# Nanobody design review: Kribbella RraB

The target was RraB, a ribonuclease E inhibitor from Kribbella, though the sequence may cover only one domain. Its binding site combined a helical surface with a neighboring strand near the C-terminus.

Target sequence: MTVEDVVAAQLEMTDGTWGALRGEGVVEGSLLRLDFTFLGGEEGAAEELKRALSGEVAVVQVSAHQTGVFRKRRVWLVTGTTEPRPVSLPALREWVERLVRLGDQYGMEFDGWGAEVPST

Starting nanobody: QVQLVESGGGLVQAGGSLRLSCAASGSKFKTYVTGWYRQAPGKQREVVATSAGDDELDYADSVKGRFTISRDNDKNTVDLQMNNLKPEDTADYYCRADVSGENFAWLWYWGQGTQVTVSS

In silico complex, binder last:
Amino acid sequence: MTVEDVVAAQLEMTDGTWGALRGEGVVEGSLLRLDFTFLGGEEGAAEELKRALSGEVAVVQVSAHQTGVFRKRRVWLVTGTTEPRPVSLPALREWVERLVRLGDQYGMEFDGWGAEVPST
Amino acid sequence: QVQLVESGGGLVQAGGSLRLSCAASGSKFKTYVTGWYRQAPGKQREVVATSAGDDELDYADSVKGRFTISRDNDKNTVDLQMNNLKPEDTADYYCRADVSGENFAWLWYWGQGTQVTVSS
Repeated sequence: MTVEDVVAAQLEMTDGTWGALRGEGVVEGSLLRLDFTFLGGEEGAAEELKRALSGEVAVVQVSAHQTGVFRKRRVWLVTGTTEPRPVSLPALREWVERLVRLGDQYGMEFDGWGAEVPST
Repeated sequence: QVQLVESGGGLVQAGGSLRLSCAASGSKFKTYVTGWYRQAPGKQREVVATSAGDDELDYADSVKGRFTISRDNDKNTVDLQMNNLKPEDTADYYCRADVSGENFAWLWYWGQGTQVTVSS
């Protein structure tokens, strides 16, 4: 699977997520904190990606998890949350594509993103 | 829209018990990953217990054997039974619901919280 295939899949997911957020009352310009997750097999790669992200997000951390059918694989996660930022579909698509490509540069797979739905 | 309303907090003596309840509005409660989190003054909010759609339950080490999470898909509730309470369990307790779909990322909702105070 190429990085371009991952970008296309994540952008399609992002389009759907924007639709769900709009259904909850989010509009262009709404401020949201965005969560993200990367996966990889190497602790060193995860630590380098964390360093690359530390200056542009509110929180980022590295953790280890066992995964797979029998939990036999060690997986390293880079997870974090942005500062509140204005959202729009174009801005989210640009942000997601950048994260997918950044992960690829460091040998880490962008696993997805999420957000807290604002209370009304 | 999903709204979460916690109840059942209060003042209780060490060694006592308390039952928290979270009522969810929304039509797809059965598919949510639900959980209880807590935040003591000056500390980060931490996970206490989670319940995924089926019977997948997970607990923080500090509460295993003392707390039990349960859900009722007919009443759209998730409860936390807290036994053998200790002063260190004093915190604001928050209900959380995580929602995802095949064509969108994950979104989550918080309740407003309920205060638990355990006196010695």

Numbering runs sequentially along each chain, without an antibody scheme. In the starting model, the nanobody's CDR3 loop paired its backbone with the target's Ala115 and Val117 and extended side chains toward the target's helical Thr17, Leu21 and Glu24. All structures and outcomes were computed, and nothing was measured in a laboratory. Each variant was made from and compared with the working design, the best sequence up to that point.

## 1. N103Y and L107I

In CDR3, Asn103 grazed the target helix around Met13 and Thr17, while Leu107 rested against the target's Leu21, Ala115 and Val117. The pair was predicted to impair binding severely and was dropped. No reliable complex emerged, so neither substitution could be singled out.

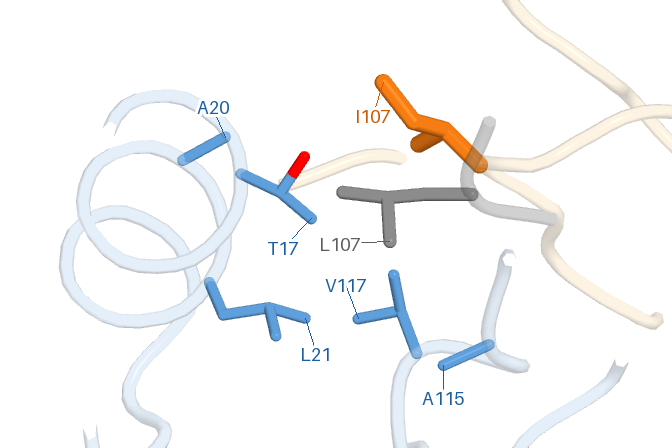
L107I is overlaid on the earlier pose near Leu21, Ala115 and Val117, with the old side chain gray, the new one orange and target residues blue. Throughout, dashed lines are the polar contacts of just the one model drawn; the text goes by what most predictions agree on, which may be fewer bonds.

## 2. A105I and W106I

The binder's Ala105 sat against the target's Thr17 and Trp113, and its neighbor Trp106 shared a backbone hydrogen bond with target Ala115. This variant was expected to reduce affinity greatly, leaving the starting sequence in place. It could not be positioned with confidence. Branched side chains may have crowded this stretch of CDR3, but no contacts were available to check that.

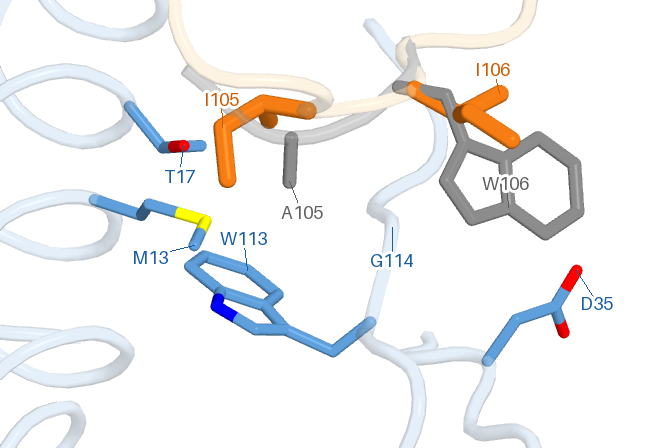
A105I and W106I are shown with the target's Thr17, Trp113 and Gly114.

## 3. F104S and W108Y

In CDR3, Phe104 leaned on target Thr17, and Trp108 covered the target's Asp35 and Gly114 through Glu116. Together the substitutions were predicted to improve binding, and both entered the working design.

Tyr108 kept the backbone pairing and added a hydrogen bond to target Asp35, while Ser104 only brushed the helix. The binder's N-terminus also gained hydrogen bonds to the target's Glu24 and Ser119. A phenolic hydroxyl suits a carboxylate, making tyrosine a plausible contributor, though its effect was not isolated.

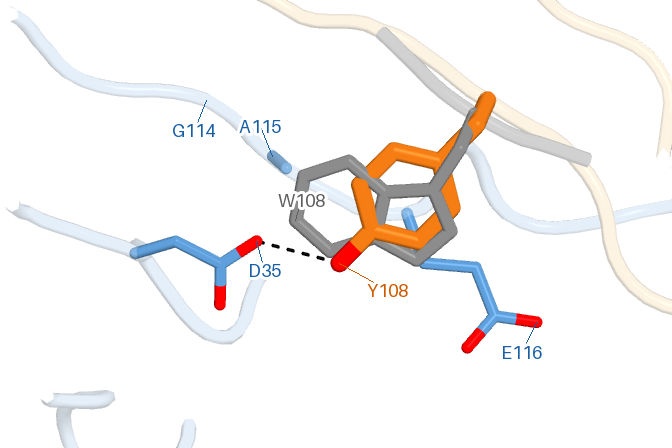
W108Y is shown beside the target's Asp35, Gly114, Ala115 and Glu116.

## 4. Y108R and Y109W

The binder's Tyr108 and Tyr109 hydrogen-bonded to the target's Asp35 and Glu24, respectively. Replacing both was expected to hurt badly, so the tyrosines stayed.

Arg108 formed salt bridges with the target's Asp35 and Glu116. Trp109 still lay against target Glu24 but made no hydrogen bond to it, and the binder's Gln1, Val2 and Lys28 also lost hydrogen bonds. Complementary charge apparently could not make up for the other changes.

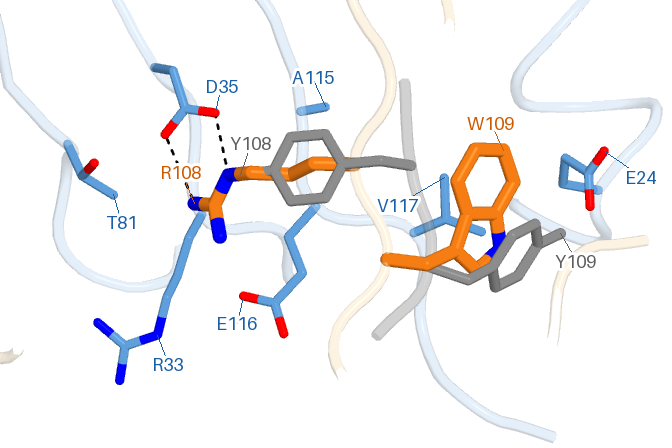
Y108R and Y109W appear among the target's Glu24, Asp35, Glu116 and Val117.

## 5. Y108I and Y109D

Besides their hydrogen bonds, the same tyrosines supplied surface contact, Tyr108 with the target's Ala115 and Glu116, and Tyr109 with its Glu24 and Val117. The substitutions were predicted to impair binding sharply and were discarded. There was no dependable pose to inspect. Losing both rings and placing an aspartate near target Glu24 were possible causes.

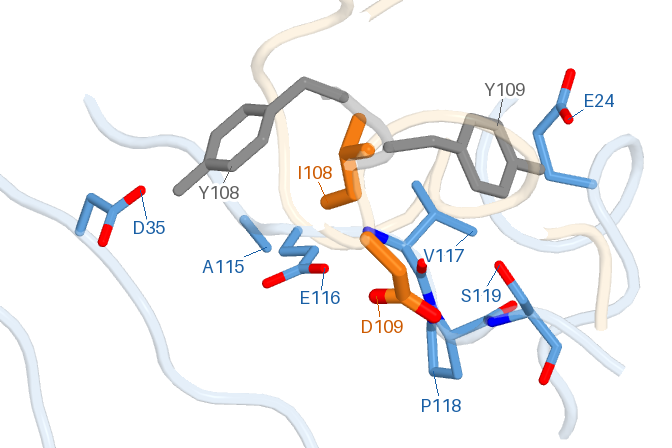
Y108I and Y109D are laid onto the earlier pose near the target's Glu24, Asp35 and Val117.

## 6. N103H

In the working design, Asn103 made a backbone-to-backbone hydrogen bond with target Thr17. Histidine was expected to leave affinity about the same and was not adopted. His103 made only glancing contact with the target's Met13 and Thr17, suggesting that this position contributed little at that stage.

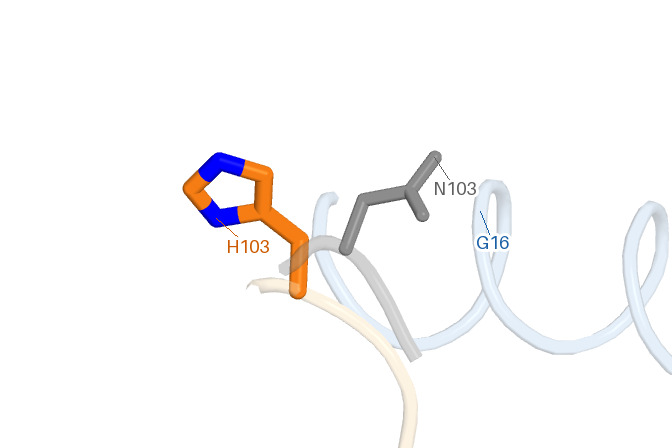
N103H is shown near the target's Gly16.

## 7. Y109W

The binder's Tyr109 lay against the target's Val117 and Glu24, hydrogen-bonding to the latter. Tryptophan alone was predicted to impair binding, and tyrosine was retained.

Trp109 touched the same residues without the hydrogen bond, and the binder's Gln1 and Lys28 lost contacts with the helix. Extra packing elsewhere in CDR3 did not compensate, so the hydroxyl's bond probably mattered. The loss was smaller than in variant 4, implying that Y108R had added to the damage there.

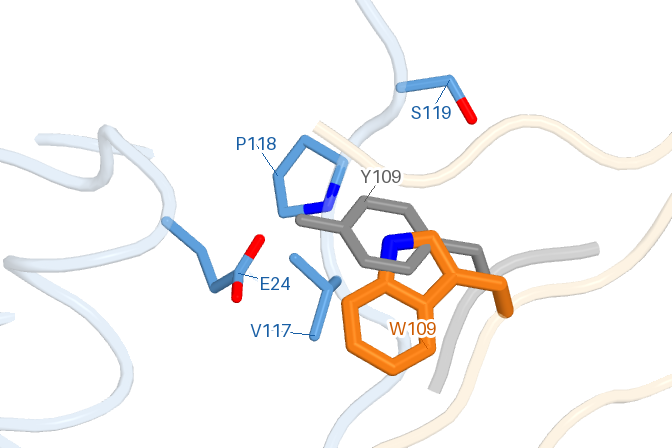
Y109W is shown with the target's Glu24, Val117, Pro118 and Ser119.

## 8. A105N and W106S

The binder's Ala105 touched the target's Thr17 and Trp113, while Trp106 now spread over the target's Thr37 and Gly112 through Gly114. This combination was expected to enhance affinity, and both substitutions were carried forward.

The Asn105 side chain hydrogen-bonded to target Thr17 and to the backbone of target Trp113, bridging helix and strand. Ser106 gave up the ring's packing but preserved backbone pairing with the target's Trp113 and Ala115. The polar bridge may explain the gain, although either substitution could have contributed.

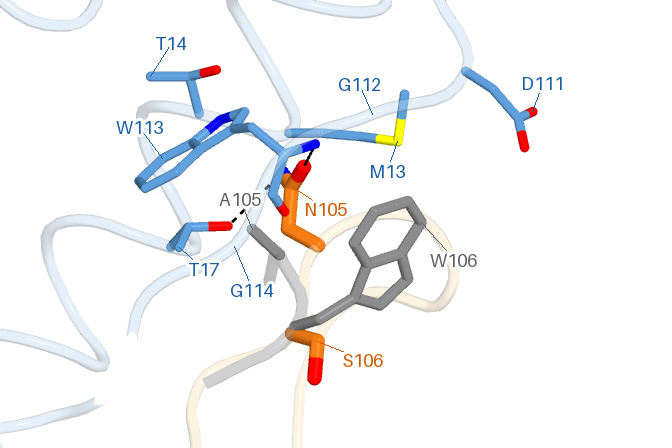
A105N and W106S appear with the target's Thr17, Gly112, Trp113 and Gly114.

## 9. S104L and L107G

The binder's Ser104 skimmed the target's Met13, Asp111 and Gly112, whereas Leu107 nestled against the target helix at Thr17, Ala20 and Leu21. The variant was expected to reduce affinity steeply and was set aside. Its placement was uncertain. Glycine removes a hydrophobic side chain and loosens the backbone, a reasonable but unisolated explanation.

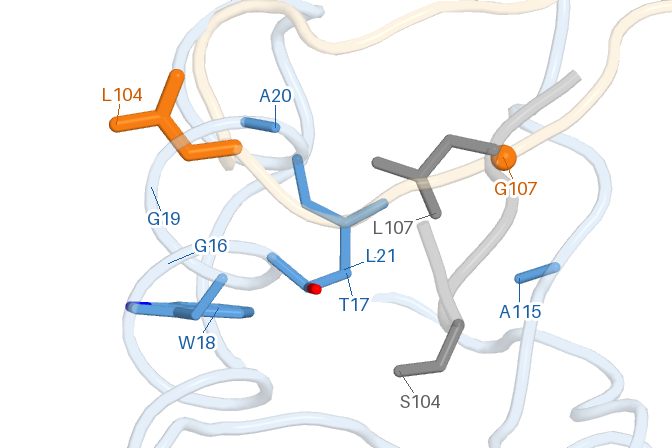
S104L and L107G are superimposed on the earlier pose beside the target's Thr17, Ala20 and Leu21.

## 10. V99I and N105S

Early in CDR3, Val99 contacted target Glu24, while Asn105 linked the target's Thr17 and Trp113. These changes were predicted to impair binding substantially, and neither was kept.

Ile99 still met target Glu24, and Ser105 hydrogen-bonded to both of asparagine's partners. CDR1 gained helix contacts, while the binder's Gln3 lost a hydrogen bond to target Thr120. The contacts did not explain so large a loss.

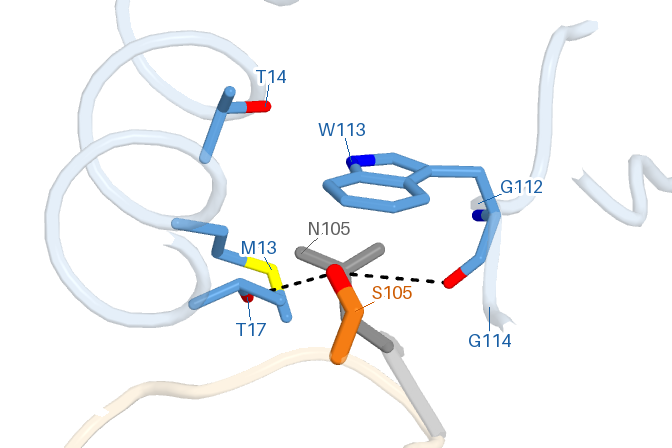
N105S is shown among the target's Met13, Thr14, Thr17 and Trp113.

## 11. S104Q

The binder's Ser104 was only just within reach of the target's Met13, Asp111 and Gly112. Glutamine was expected to help, and it joined the working design.

Gln104 packed against those residues and hydrogen-bonded to the target's Gln10 and the backbone of its Asp111. The longer side chain probably spanned a gap that serine left open, delivering an amide to polar partners. Here the gain belonged to a single substitution.

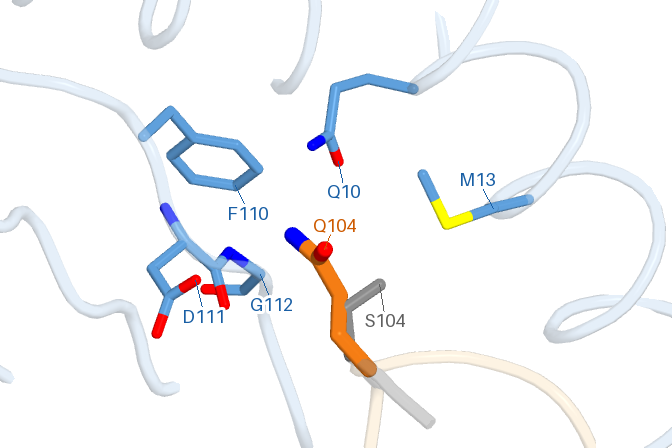
S104Q is shown with the target's Gln10, Met13, Asp111 and Gly112.

## 12. N105H

The binder's Asn105 sat between the target's Thr17 and Trp113, hydrogen-bonding to each. Histidine was predicted to impair binding severely, so asparagine remained.

His105 bonded to the target's Gln10, Thr17 and Trp113 and touched more of the helix. However, the binder's Gln1 and Tyr32 lost hydrogen bonds, and its Asn103 lost packing against target Met13. Accommodating the larger ring may have disturbed the wider interface despite the richer local contacts.

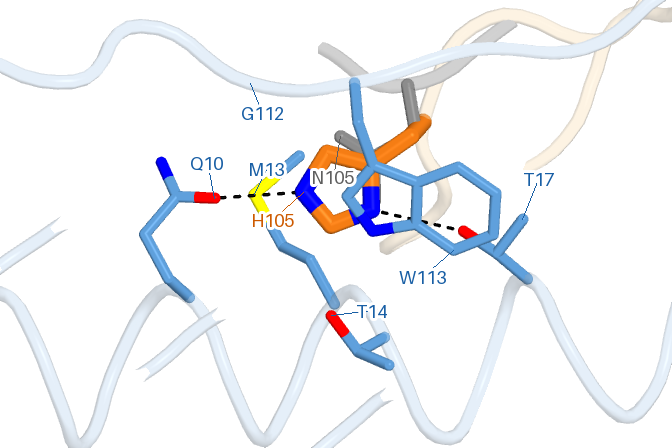
N105H appears beside the target's Gln10, Met13, Thr17 and Trp113.

## 13. Y108I

The binder's Tyr108 lay along the target's Ala115 and Glu116 and hydrogen-bonded to its Asp35. Isoleucine was expected to reduce affinity greatly and was rejected.

Ile108 retained backbone pairing and local packing but could not hydrogen-bond to target Asp35. The pose shifted, and the binder's Gln1 and Tyr32 lost hydrogen bonds. A flat ring bearing a donor, as in tyrosine or the original tryptophan, seemed to fit better than a branched aliphatic group.

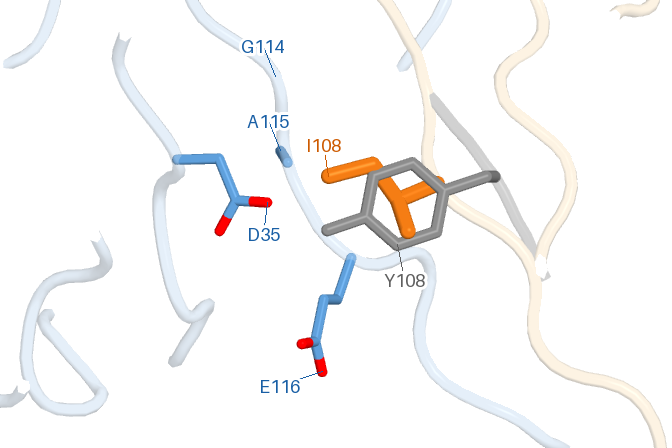
Y108I is shown against the target's Asp35, Gly114, Ala115 and Glu116.

## 14. N103R and Y108R

The binder's Asn103 now touched target Met13 and hydrogen-bonded to its backbone, while Tyr108 engaged target Asp35. Arginine at both positions was expected to hurt considerably, and the working design stood. No credible pose was obtained. As in variant 4, nearby target acids seemed insufficient to make arginine useful.

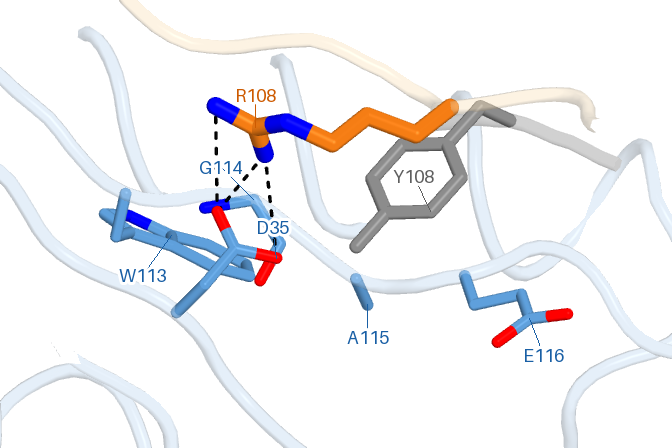
Y108R is shown near the target's Asp35, Trp113 and Glu116.

## 15. S106A

The binder's Ser106 paired through its backbone with the target's Trp113 and Ala115. Alanine was predicted to impair binding, so serine was kept. Ala106 made the same backbone bonds, leaving the result unexplained by contacts. The hydroxyl might have influenced loop shape or solvation.

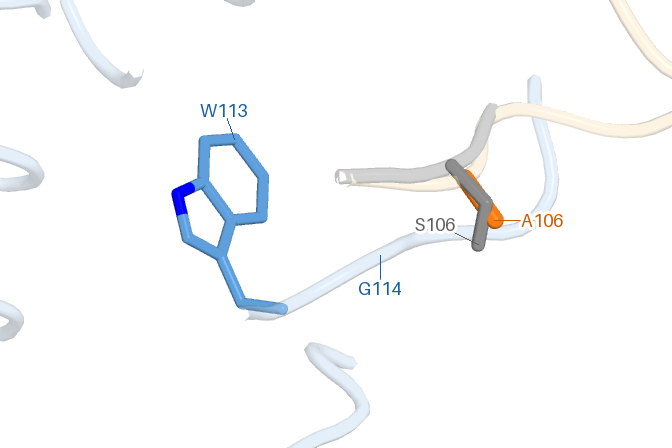
S106A appears next to the target's Trp113 and Gly114.

## 16. L107P and Y108F

The binder's Leu107 faced the target helix, and Tyr108 held the target's strand and Asp35. The pair was expected to reduce affinity drastically and went no further. The complex could not be modelled reliably. Proline could have distorted the paired backbone, and phenylalanine lacks the hydroxyl for target Asp35, but their costs could not be separated.

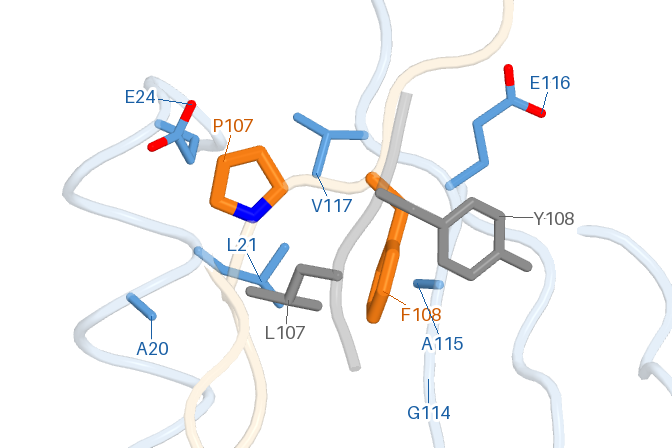
L107P and Y108F are overlaid on the earlier pose near the target's Leu21, Ala115 and Glu116.

## 17. L107I and Y108M

The binder's Leu107 contacted the target's Thr17, Ala20 and Leu21, with Tyr108 alongside the target's Ala115 and Glu116. This variant was predicted to impair binding heavily and was discarded. It yielded no trustworthy arrangement. Both replacements were hydrophobic, suggesting that this segment also needed a particular shape or hydrogen bond.

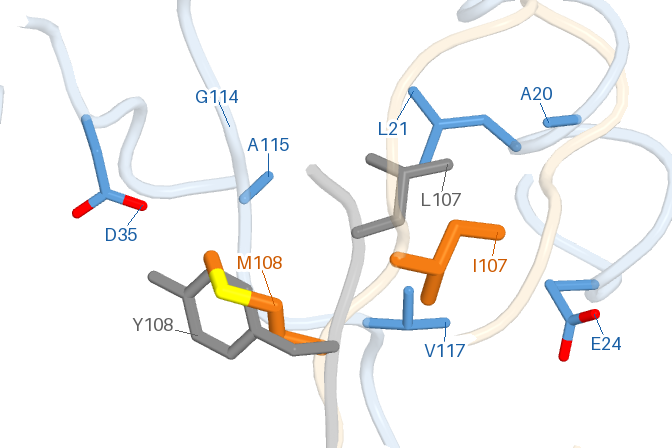
L107I and Y108M are laid onto the earlier pose with the target's Ala20, Leu21, Asp35 and Ala115.

## 18. L107S

The binder's Leu107 covered the largely nonpolar patch formed by the target's Thr17, Ala20 and Leu21. Serine was expected to hurt greatly, and leucine stayed.

Of that patch, Ser107 reached only Leu21. The binder's Asn105 also lost its hydrogen bond to target Thr17, and Gln104 its packing against target Gly112. Leucine probably both buried the patch and steadied the neighboring loop residues.

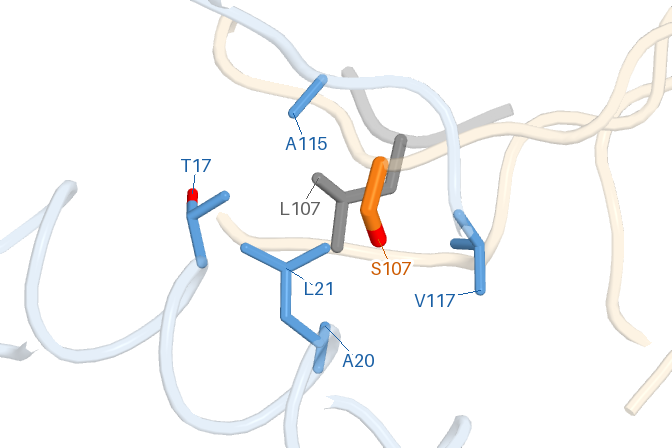
L107S is shown with the target's Thr17, Ala20 and Leu21.

## 19. N105Y and Y108K

The binder's Asn105 bridged the target's Thr17 and Trp113, and Tyr108 bonded to target Asp35. Changing both was predicted to impair binding severely, so neither substitution was adopted. No binding geometry could be assigned with confidence. Crowding at binder position 105 and loss of the ring at 108 would both fit the earlier single substitutions.

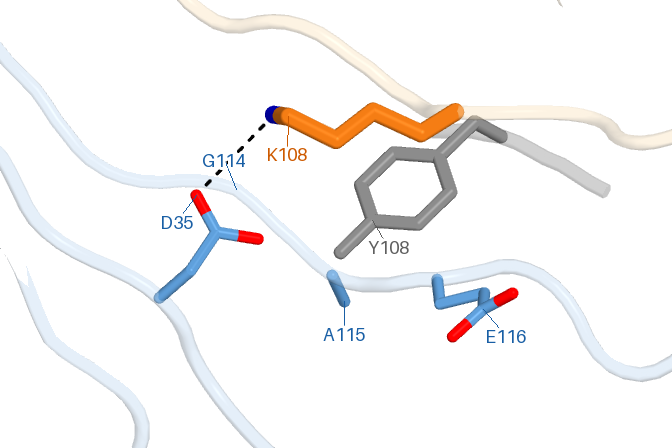
Y108K is shown beside the target's Asp35, Ala115 and Glu116.

## The resulting design

Variant 11 was the best overall, and it was predicted to bind far better than the start, with a confidently modelled interface. It carried F104Q (by way of serine), A105N, W106S and W108Y.

Final nanobody: QVQLVESGGGLVQAGGSLRLSCAASGSKFKTYVTGWYRQAPGKQREVVATSAGDDELDYADSVKGRFTISRDNDKNTVDLQMNNLKPEDTADYYCRADVSGENQNSLYYWGQGTQVTVSS

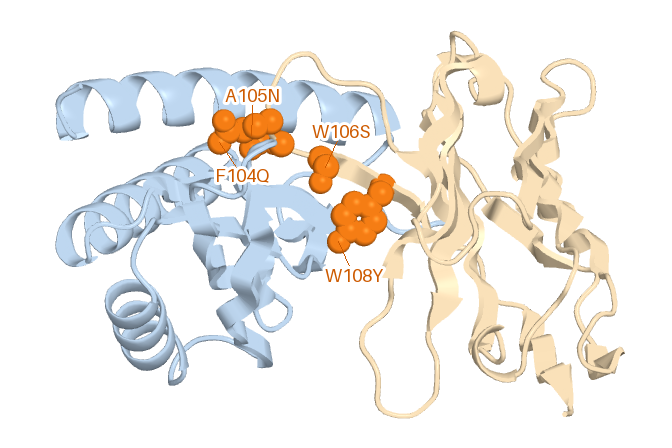
The whole final complex is shown with the target pale blue, the binder pale orange and the side chains that differ from the start as orange spheres.

## What this target wants from a binder

The predictions favored a CDR3 that paired its backbone, at positions 106 and 108, with the target's Trp113, Ala115 and Val117. Along that segment they favored leucine at 107 to cover the nonpolar helix patch, and tyrosines at 108 and 109 to combine packing with hydrogen bonds to the target's Asp35 and Glu24. The binder's Gln1, Lys28, Tyr32 and Val99 also converged on target Glu24, and its framework Trp110 rested against target Glu116.

Earlier in the loop, the models preferred neutral polar side chains of suitable length: glutamine at 104 to reach the target's Gln10 and Asp111, asparagine at 105 to join helix and strand, and serine over alanine at 106. Binder position 103 tolerated histidine without benefit.

Single substitutions argued against histidine at binder position 105, serine at 107, isoleucine at 108 and tryptophan at 109. Positive charge at 108, and glycine, proline or isoleucine at 107, also fared poorly, though only ever tested alongside another change. Added local contacts or salt bridges did not reliably raise predicted affinity when hydrogen bonds elsewhere in the interface were lost.